Student: How does a small protein grip a mostly helical surface where a few greasy side chains sit among asparagines, threonines and charged groups? That is the problem posed by this site on a bacterial DUF190 domain-containing protein.

The target sequence is: MKEYTLYVGLNDKDTKNQKISTIEAYKMVENTLLNNDVEGATIYEGRGIYKHENGIKIRETTLIIKTIMFDEKAENKYIDNLKRVVSILKTTLNQESVAVQVKDINSNLW

The starting minibinder is: MKRVSIKEAKRIAKSYLKNPDNYSHLDPSSGKQYKYYFAVFDKDHEILAAFLIDYKGRVYRLK

Tutor: Any polar group that the binder buries gives up water, so each contact has a cost as well as a benefit. All the structures and outcomes here are computed, not measured. Each step changes the binder and is compared with the best design so far, the reference.

Student: Is Leu52→Tyr predicted to strengthen or weaken the complex? Leu52, on the third strand, has no steady contact with the target.

Tutor: It is predicted to strengthen it, and the variant becomes the reference. Tyr52 rests against target Thr92, and binder Tyr37 gains a hydrogen bond to target Thr91. The longer side chain probably spans a gap that leucine cannot.

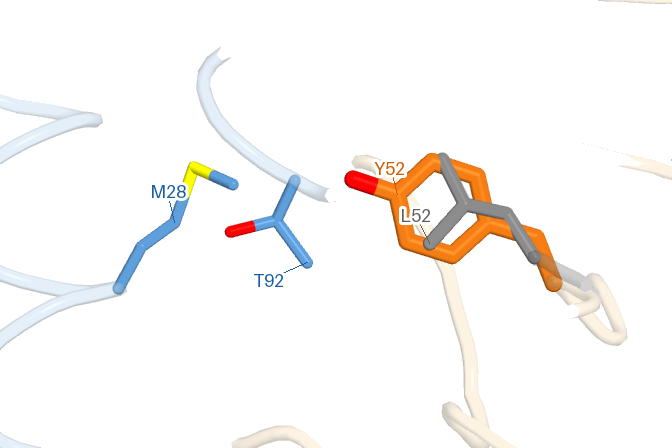
Leu52→Tyr is shown near target Met28 and Thr92, with the old side chain gray, the new one orange and target residues blue. In every panel, a dashed line is a polar contact in that particular model; the description keeps to bonds found in a majority of the models.

Student: Tyr23, on the first strand, lies against target Arg84. My colleague expects Tyr23→Ser to bind more poorly than the reference. Is that the prediction?

Tutor: Yes, so Tyr23 stays. Serine makes no lasting contact, and is probably too short to replace a ring lying along the arginine.

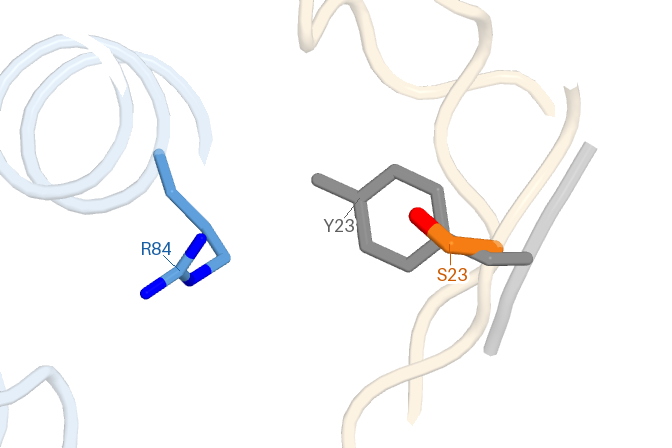
Tyr23→Ser is shown with target Arg84.

Student: Would Phe41→Met be expected to bind less well? This second-strand ring sits against target Arg84 and Ile88.

Tutor: Yes, far less well in the prediction, and Phe41 is kept. The variant cannot be placed on the target with confidence, so its contacts are unknown. A flexible methionine may be a poor substitute for a broad, rigid ring.

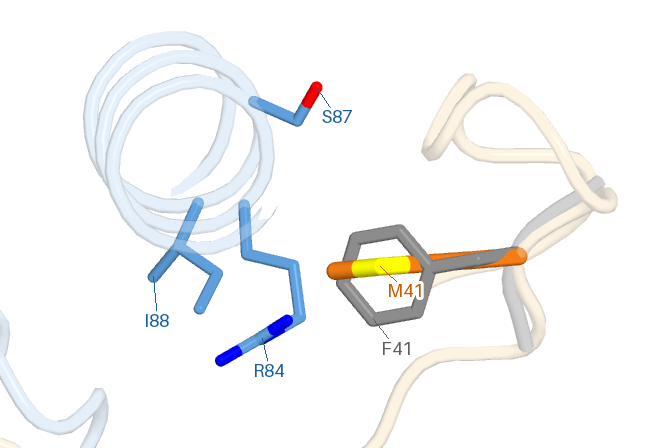
Phe41→Met is shown with target Arg84, Ser87 and Ile88.

Student: What happens with Asp27→Tyr? The aspartate, on the first strand, touches target Asn35 and hydrogen-bonds to Asn36.

Tutor: Predicted binding improves, and this becomes the reference. Tyr27 keeps those contacts and also lies against target Asn36 and Ile88. Nearby, binder His45, Ile47 and Leu62 gain contacts with target Arg84, Ile88 and Thr92 respectively, while binder His25 and Tyr37 lose hydrogen bonds. Tyrosine seems to suit a spot where amides border a hydrophobic patch.

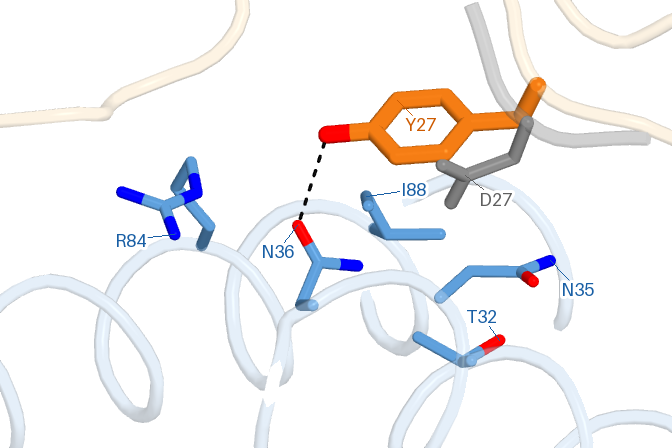
Asp27→Tyr is shown with target Thr32, Asn35, Asn36, Arg84 and Ile88.

Student: Ile47, in a binder loop, rests on target Ser87 and Ile88. Does Ile47→Glu strengthen or weaken the modelled complex?

Tutor: It weakens the modelled complex greatly, so Ile47 stays. No reliable arrangement emerges. The likely cost is putting a charge where a hydrocarbon side chain covers the target helix.

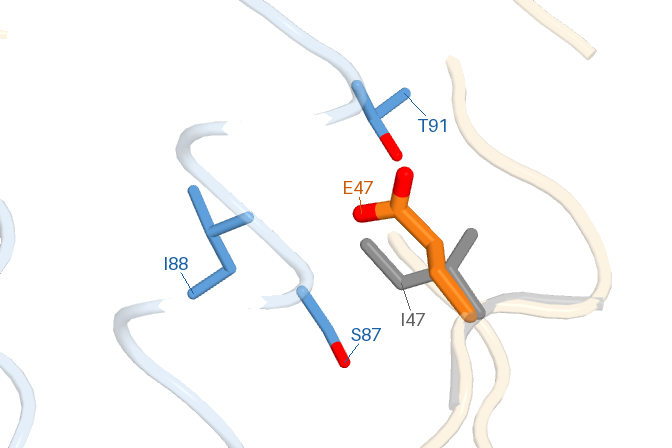
Ile47→Glu, laid onto the reference's pose, is shown with target Ser87, Ile88 and Thr91.

Student: Tyr37, on the second strand, contacts target Ile88 and Thr92, while Ala50, on the third, grazes Thr91. Is my colleague right to expect poorer binding from Tyr37→Phe + Ala50→Ser?

Tutor: No, predicted binding is stronger, and both changes enter the reference. Phe37 and Ser50 touch the same target residues as their predecessors. The contacts do not explain the gain, and this step alone cannot assign it to either change.

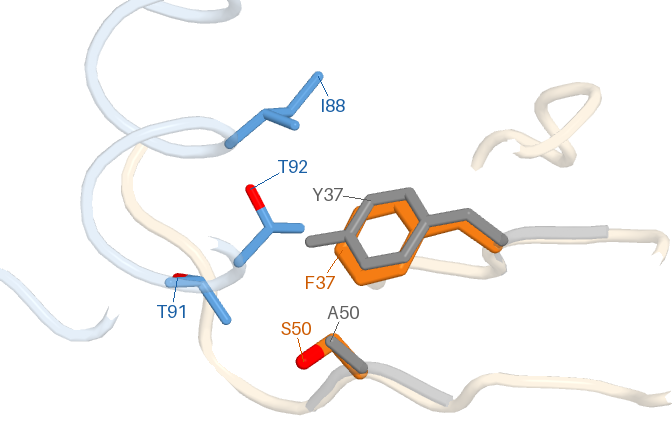
Tyr37→Phe + Ala50→Ser is shown with target Ile88, Thr91 and Thr92.

Student: Glu46, in a binder loop, forms a salt bridge with target Lys90. Would Glu46→Trp be predicted to bind less well?

Tutor: Yes, less well, so the reference stands. Tryptophan leans on target Ser87 instead, which apparently does not repay the loss of the charge pair.

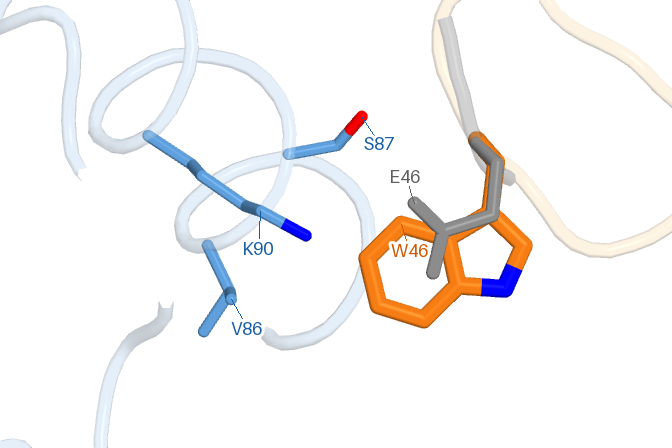
Glu46→Trp is shown with target Val86, Ser87 and Lys90.

Student: What happens when the binder carries Ser30→Val + Phe41→Glu? Its loop residue Ser30 touches target Asn31, and Phe41 covers target Arg84 and Ile88.

Tutor: Predicted binding deteriorates sharply, and neither change is kept. The binder's placement becomes uncertain. A carboxylate beside target Ile88 is a plausible cause, especially as methionine also does badly at position 41, but the valine's share is unknown.

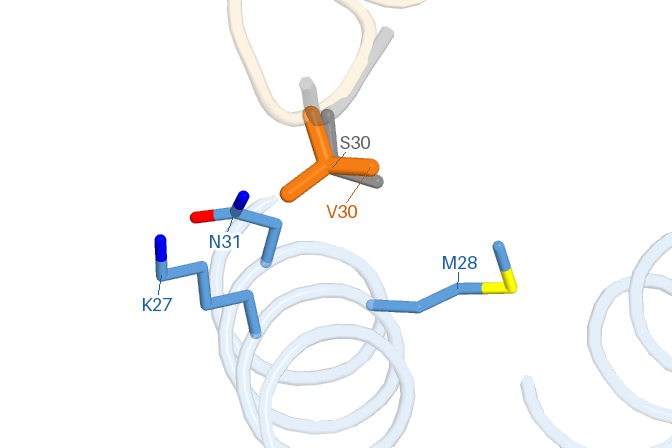
Ser30→Val is shown with target Lys27, Met28 and Asn31.

Student: Val4 lies in a binder loop without a steady target contact. Does Val4→Ile strengthen or weaken the predicted complex?

Tutor: It does neither, and Val4 stays. Isoleucine makes no steady contact either, so its extra carbon presumably has nothing to act on.

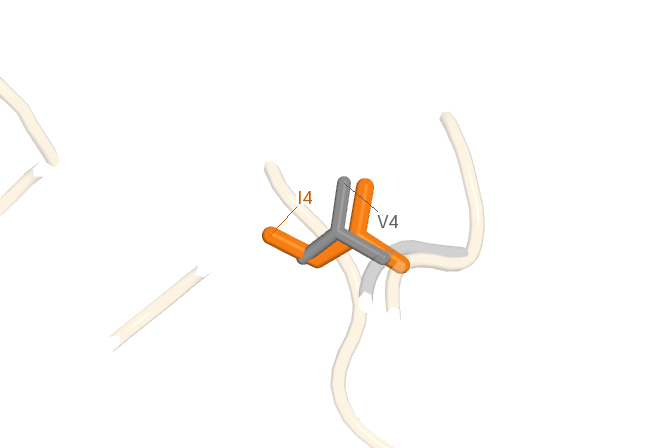
Val4→Ile is shown, with no target residue close enough to draw.

Student: Ile47 now lies against target Ser87, Ile88 and Thr91, with a backbone hydrogen bond to Ser87. My colleague expects Ile47→Thr to bind more poorly. What is your view?

Tutor: The prediction agrees, by a wide margin, and Ile47 is retained. There is no trustworthy pose to inspect. Threonine is branched like isoleucine but smaller and more polar. Taken with glutamate, it suggests that this position needs hydrophobic bulk, and that being uncharged is not enough.

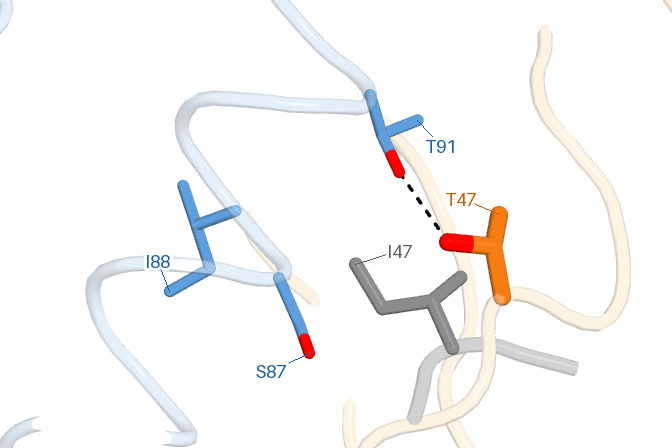
Ile47→Thr is shown with target Ser87, Ile88 and Thr91.

Student: Would Tyr27→Phe + His45→Ile be expected to bind less well? Tyr27 touches target Asn35, Asn36 and Ile88, hydrogen-bonding to Asn36. The binder's loop residue His45 meets target Asp80, Lys83 and Arg84, with a hydrogen bond to Asp80 and a backbone one to Ser87.

Tutor: Yes, predicted binding is far weaker, and both changes are dropped. The pose is too uncertain to read. Each change removes a hydrogen-bonding group, so either or both could be responsible.

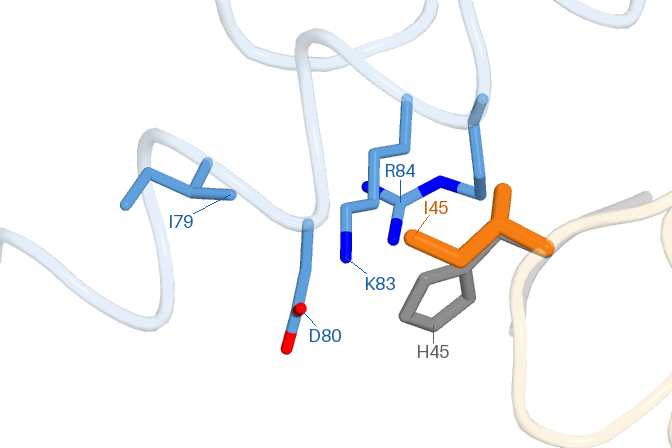
His45→Ile, laid onto the reference's pose, is shown with target Ile79, Asp80, Lys83 and Arg84.

Student: What happens with Gly31→Leu? This loop glycine has no regular contact with the target.

Tutor: Computed binding improves, and Leu31 joins the reference. It settles against target Met28. Binder Ser30 now hydrogen-bonds to target Asn31 instead of resting on it, and binder Pro28 loses touch with target Asn35. Burying leucine against methionine probably supplies the gain, perhaps helped by the adjusted loop.

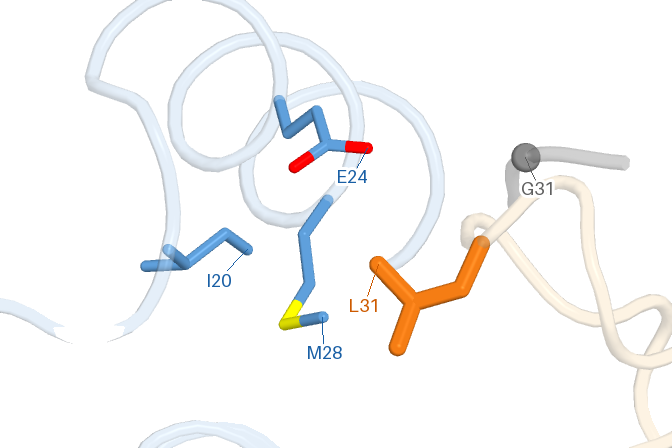
Gly31→Leu is shown with target Ile20, Glu24 and Met28.

Student: Does Phe37→Trp + His45→Phe strengthen or weaken the modelled complex? Phe37 sits on target Ile88 and Thr92, and His45 still bonds to target Asp80 beside Lys83 and Arg84.

Tutor: It is predicted to weaken it greatly, so the reference holds. Both new rings keep the same neighbours, but the hydrogen bond to Asp80 disappears. Binder Tyr23 also leaves target Arg84, Tyr27 no longer lies against target Asn36, and Glu46 loses its salt bridge. The larger rings may shift the whole interface, though neither can be singled out.

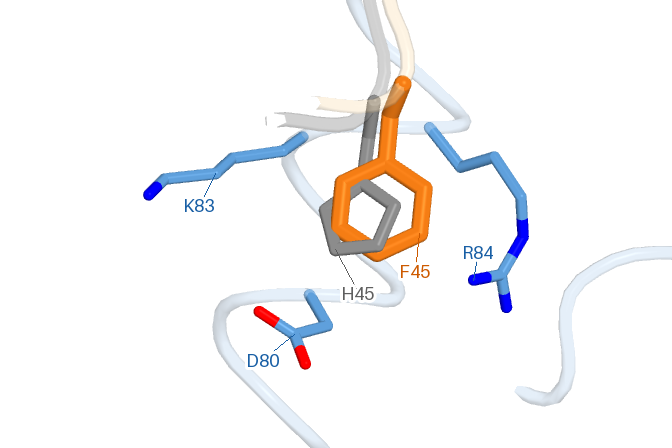
His45→Phe is shown with target Asp80, Lys83 and Arg84.

Student: Tyr27→Thr + His45→Gln replaces the residues that hydrogen-bond to target Asn36 and Asp80. Is predicted binding poorer, as my colleague thinks?

Tutor: Yes, far poorer, and neither change is carried forward. Thr27 only brushes target Ile88. Gln45 keeps histidine's neighbours but bonds to target Arg84 instead of Asp80. The binder also loses Tyr23's contact, Glu46's salt bridge and Ile47's backbone bond. Polarity alone seems insufficient for this pair of positions, where reach and shape probably matter too.

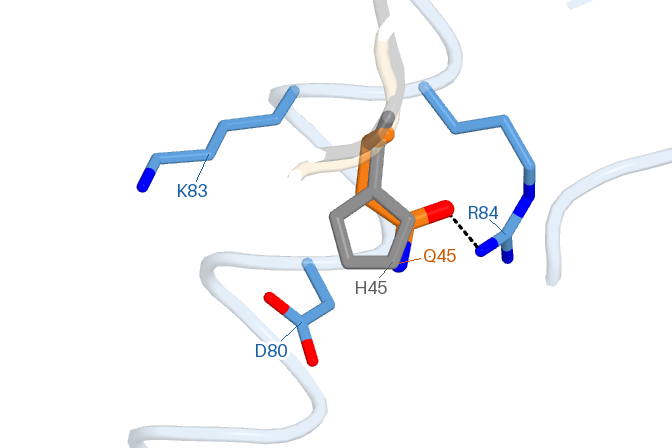
His45→Gln is shown with target Asp80, Lys83 and Arg84.

Student: Would Tyr27→Phe alone be expected to bind less well? The tyrosine spans target Asn35, Asn36 and Ile88, bonding to Asn36.

Tutor: Yes, less well in the prediction, so Tyr27 stays. Phenylalanine still touches target Asn35 and Ile88 but loses Asn36, and binder Phe41 slips off target Arg84. The hydroxyl probably anchors the ring. The loss is smaller than with Tyr27→Phe + His45→Ile, hinting that isoleucine adds its own cost, although the references differ.

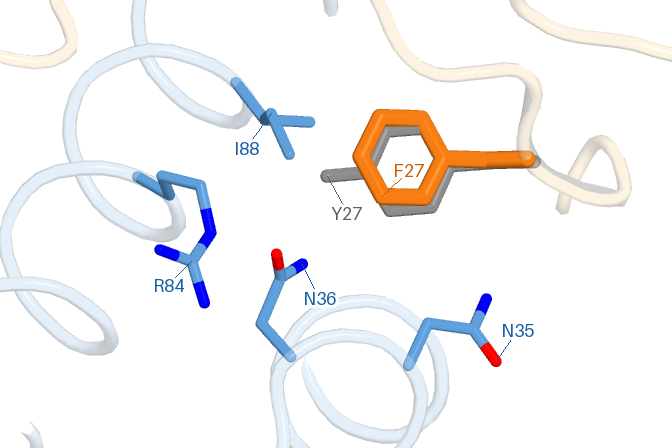
Tyr27→Phe is shown with target Asn35, Asn36, Arg84 and Ile88.

Student: What happens with His45→Tyr? The histidine lies among target Asp80, Lys83 and Arg84, bonding to Asp80 and, through a backbone link, Ser87.

Tutor: Predicted binding deteriorates, and His45 remains. Tyrosine reproduces those contacts, even the bond to Asp80, but binder Ile47 loses its backbone bond to target Ser87. Histidine's compact ring may let the loop sit better.

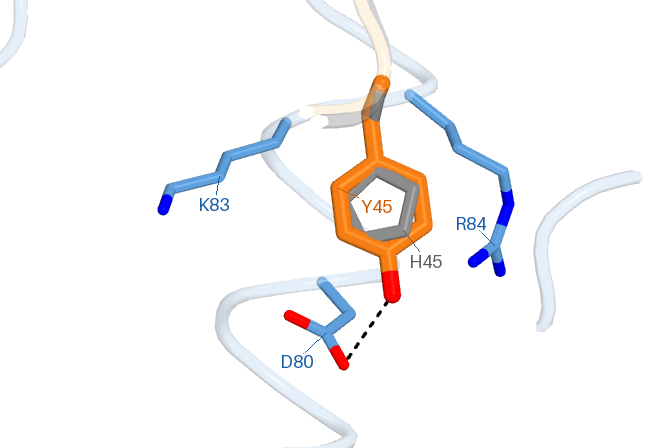
His45→Tyr is shown with target Asp80, Lys83 and Arg84.

Student: Does Phe37→Tyr strengthen or weaken the predicted complex? The phenylalanine rests on target Ile88 and Thr92.

Tutor: It does neither, so the reference keeps Phe37. Tyrosine covers the same residues, although binder Ile47 loses its backbone bond to target Ser87 and its contact with Thr91. The hydroxyl seems to matter little here. That points toward Ser50 in the earlier paired gain, but only tentatively, since Leu31 is now present too.

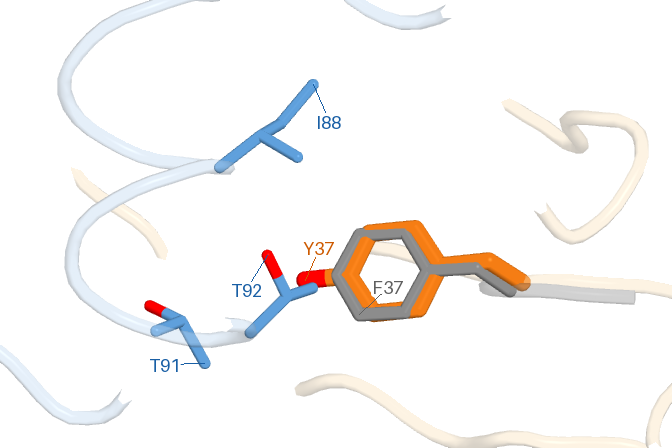
Phe37→Tyr is shown with target Ile88, Thr91 and Thr92.

Student: Asp44, in a binder loop, just skims target Lys83. My colleague expects Asp44→Leu to bind more poorly. Do you agree?

Tutor: No, predicted binding is comparable, and Asp44 stays. Leucine hardly reaches the lysine either, so this position is probably too peripheral for its charge to count.

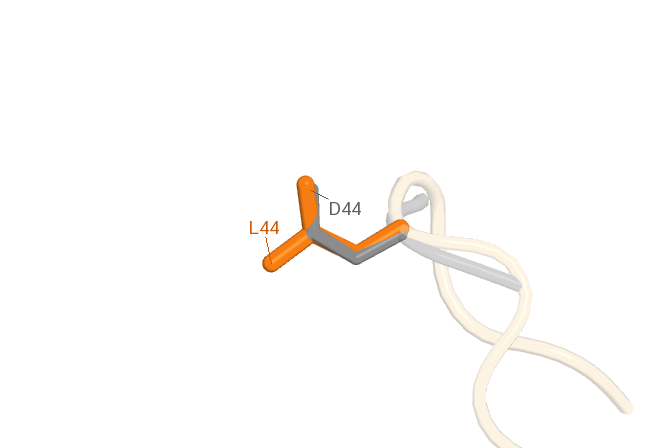
Asp44→Leu is shown, with no target residue close enough to draw.

Student: Which design comes out best overall?

Tutor: The one carrying Asp27→Tyr + Gly31→Leu + Tyr37→Phe + Ala50→Ser + Leu52→Tyr. It is predicted to bind far better than the start, with a confidently modelled interface.

Its sequence is: MKRVSIKEAKRIAKSYLKNPDNYSHLYPSSLKQYKYFFAVFDKDHEILASFYIDYKGRVYRLK

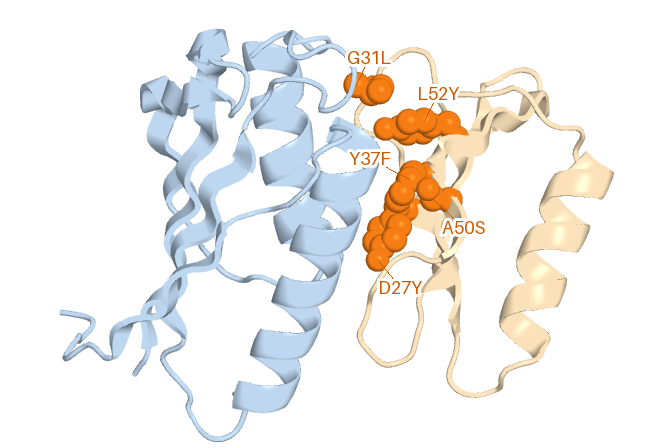
The whole final complex is shown with the target pale blue, the binder pale orange and the side chains that differ from the start as orange spheres.

Student: What does this target want from a binder?

Tutor: The predictions favor a hydrophobic cover over target Ile88 and its helix neighbours. On the binder, that means phenylalanine at 41, isoleucine at 47 and a ring at 37, where phenylalanine and tyrosine do about equally well. They also favor side chains long enough to extend the contact, with Tyr52 toward target Thr92 and Leu31 on target Met28.

Around that core, they favor closely fitted polar partners: Tyr27 joining target Asn36 to Ile88, a compact His45 at target Asp80, and Glu46 opposite target Lys90, along with the ring of Tyr23 on target Arg84. Ser50 is retained without a clear structural explanation, and the changes tried at binder positions 4 and 44 make little difference.

The predictions argue against polar residues at binder position 47, removing the rings at 23 or 41, dropping the hydroxyl at 27, and trading His45 or the Glu46 salt bridge for more bulk.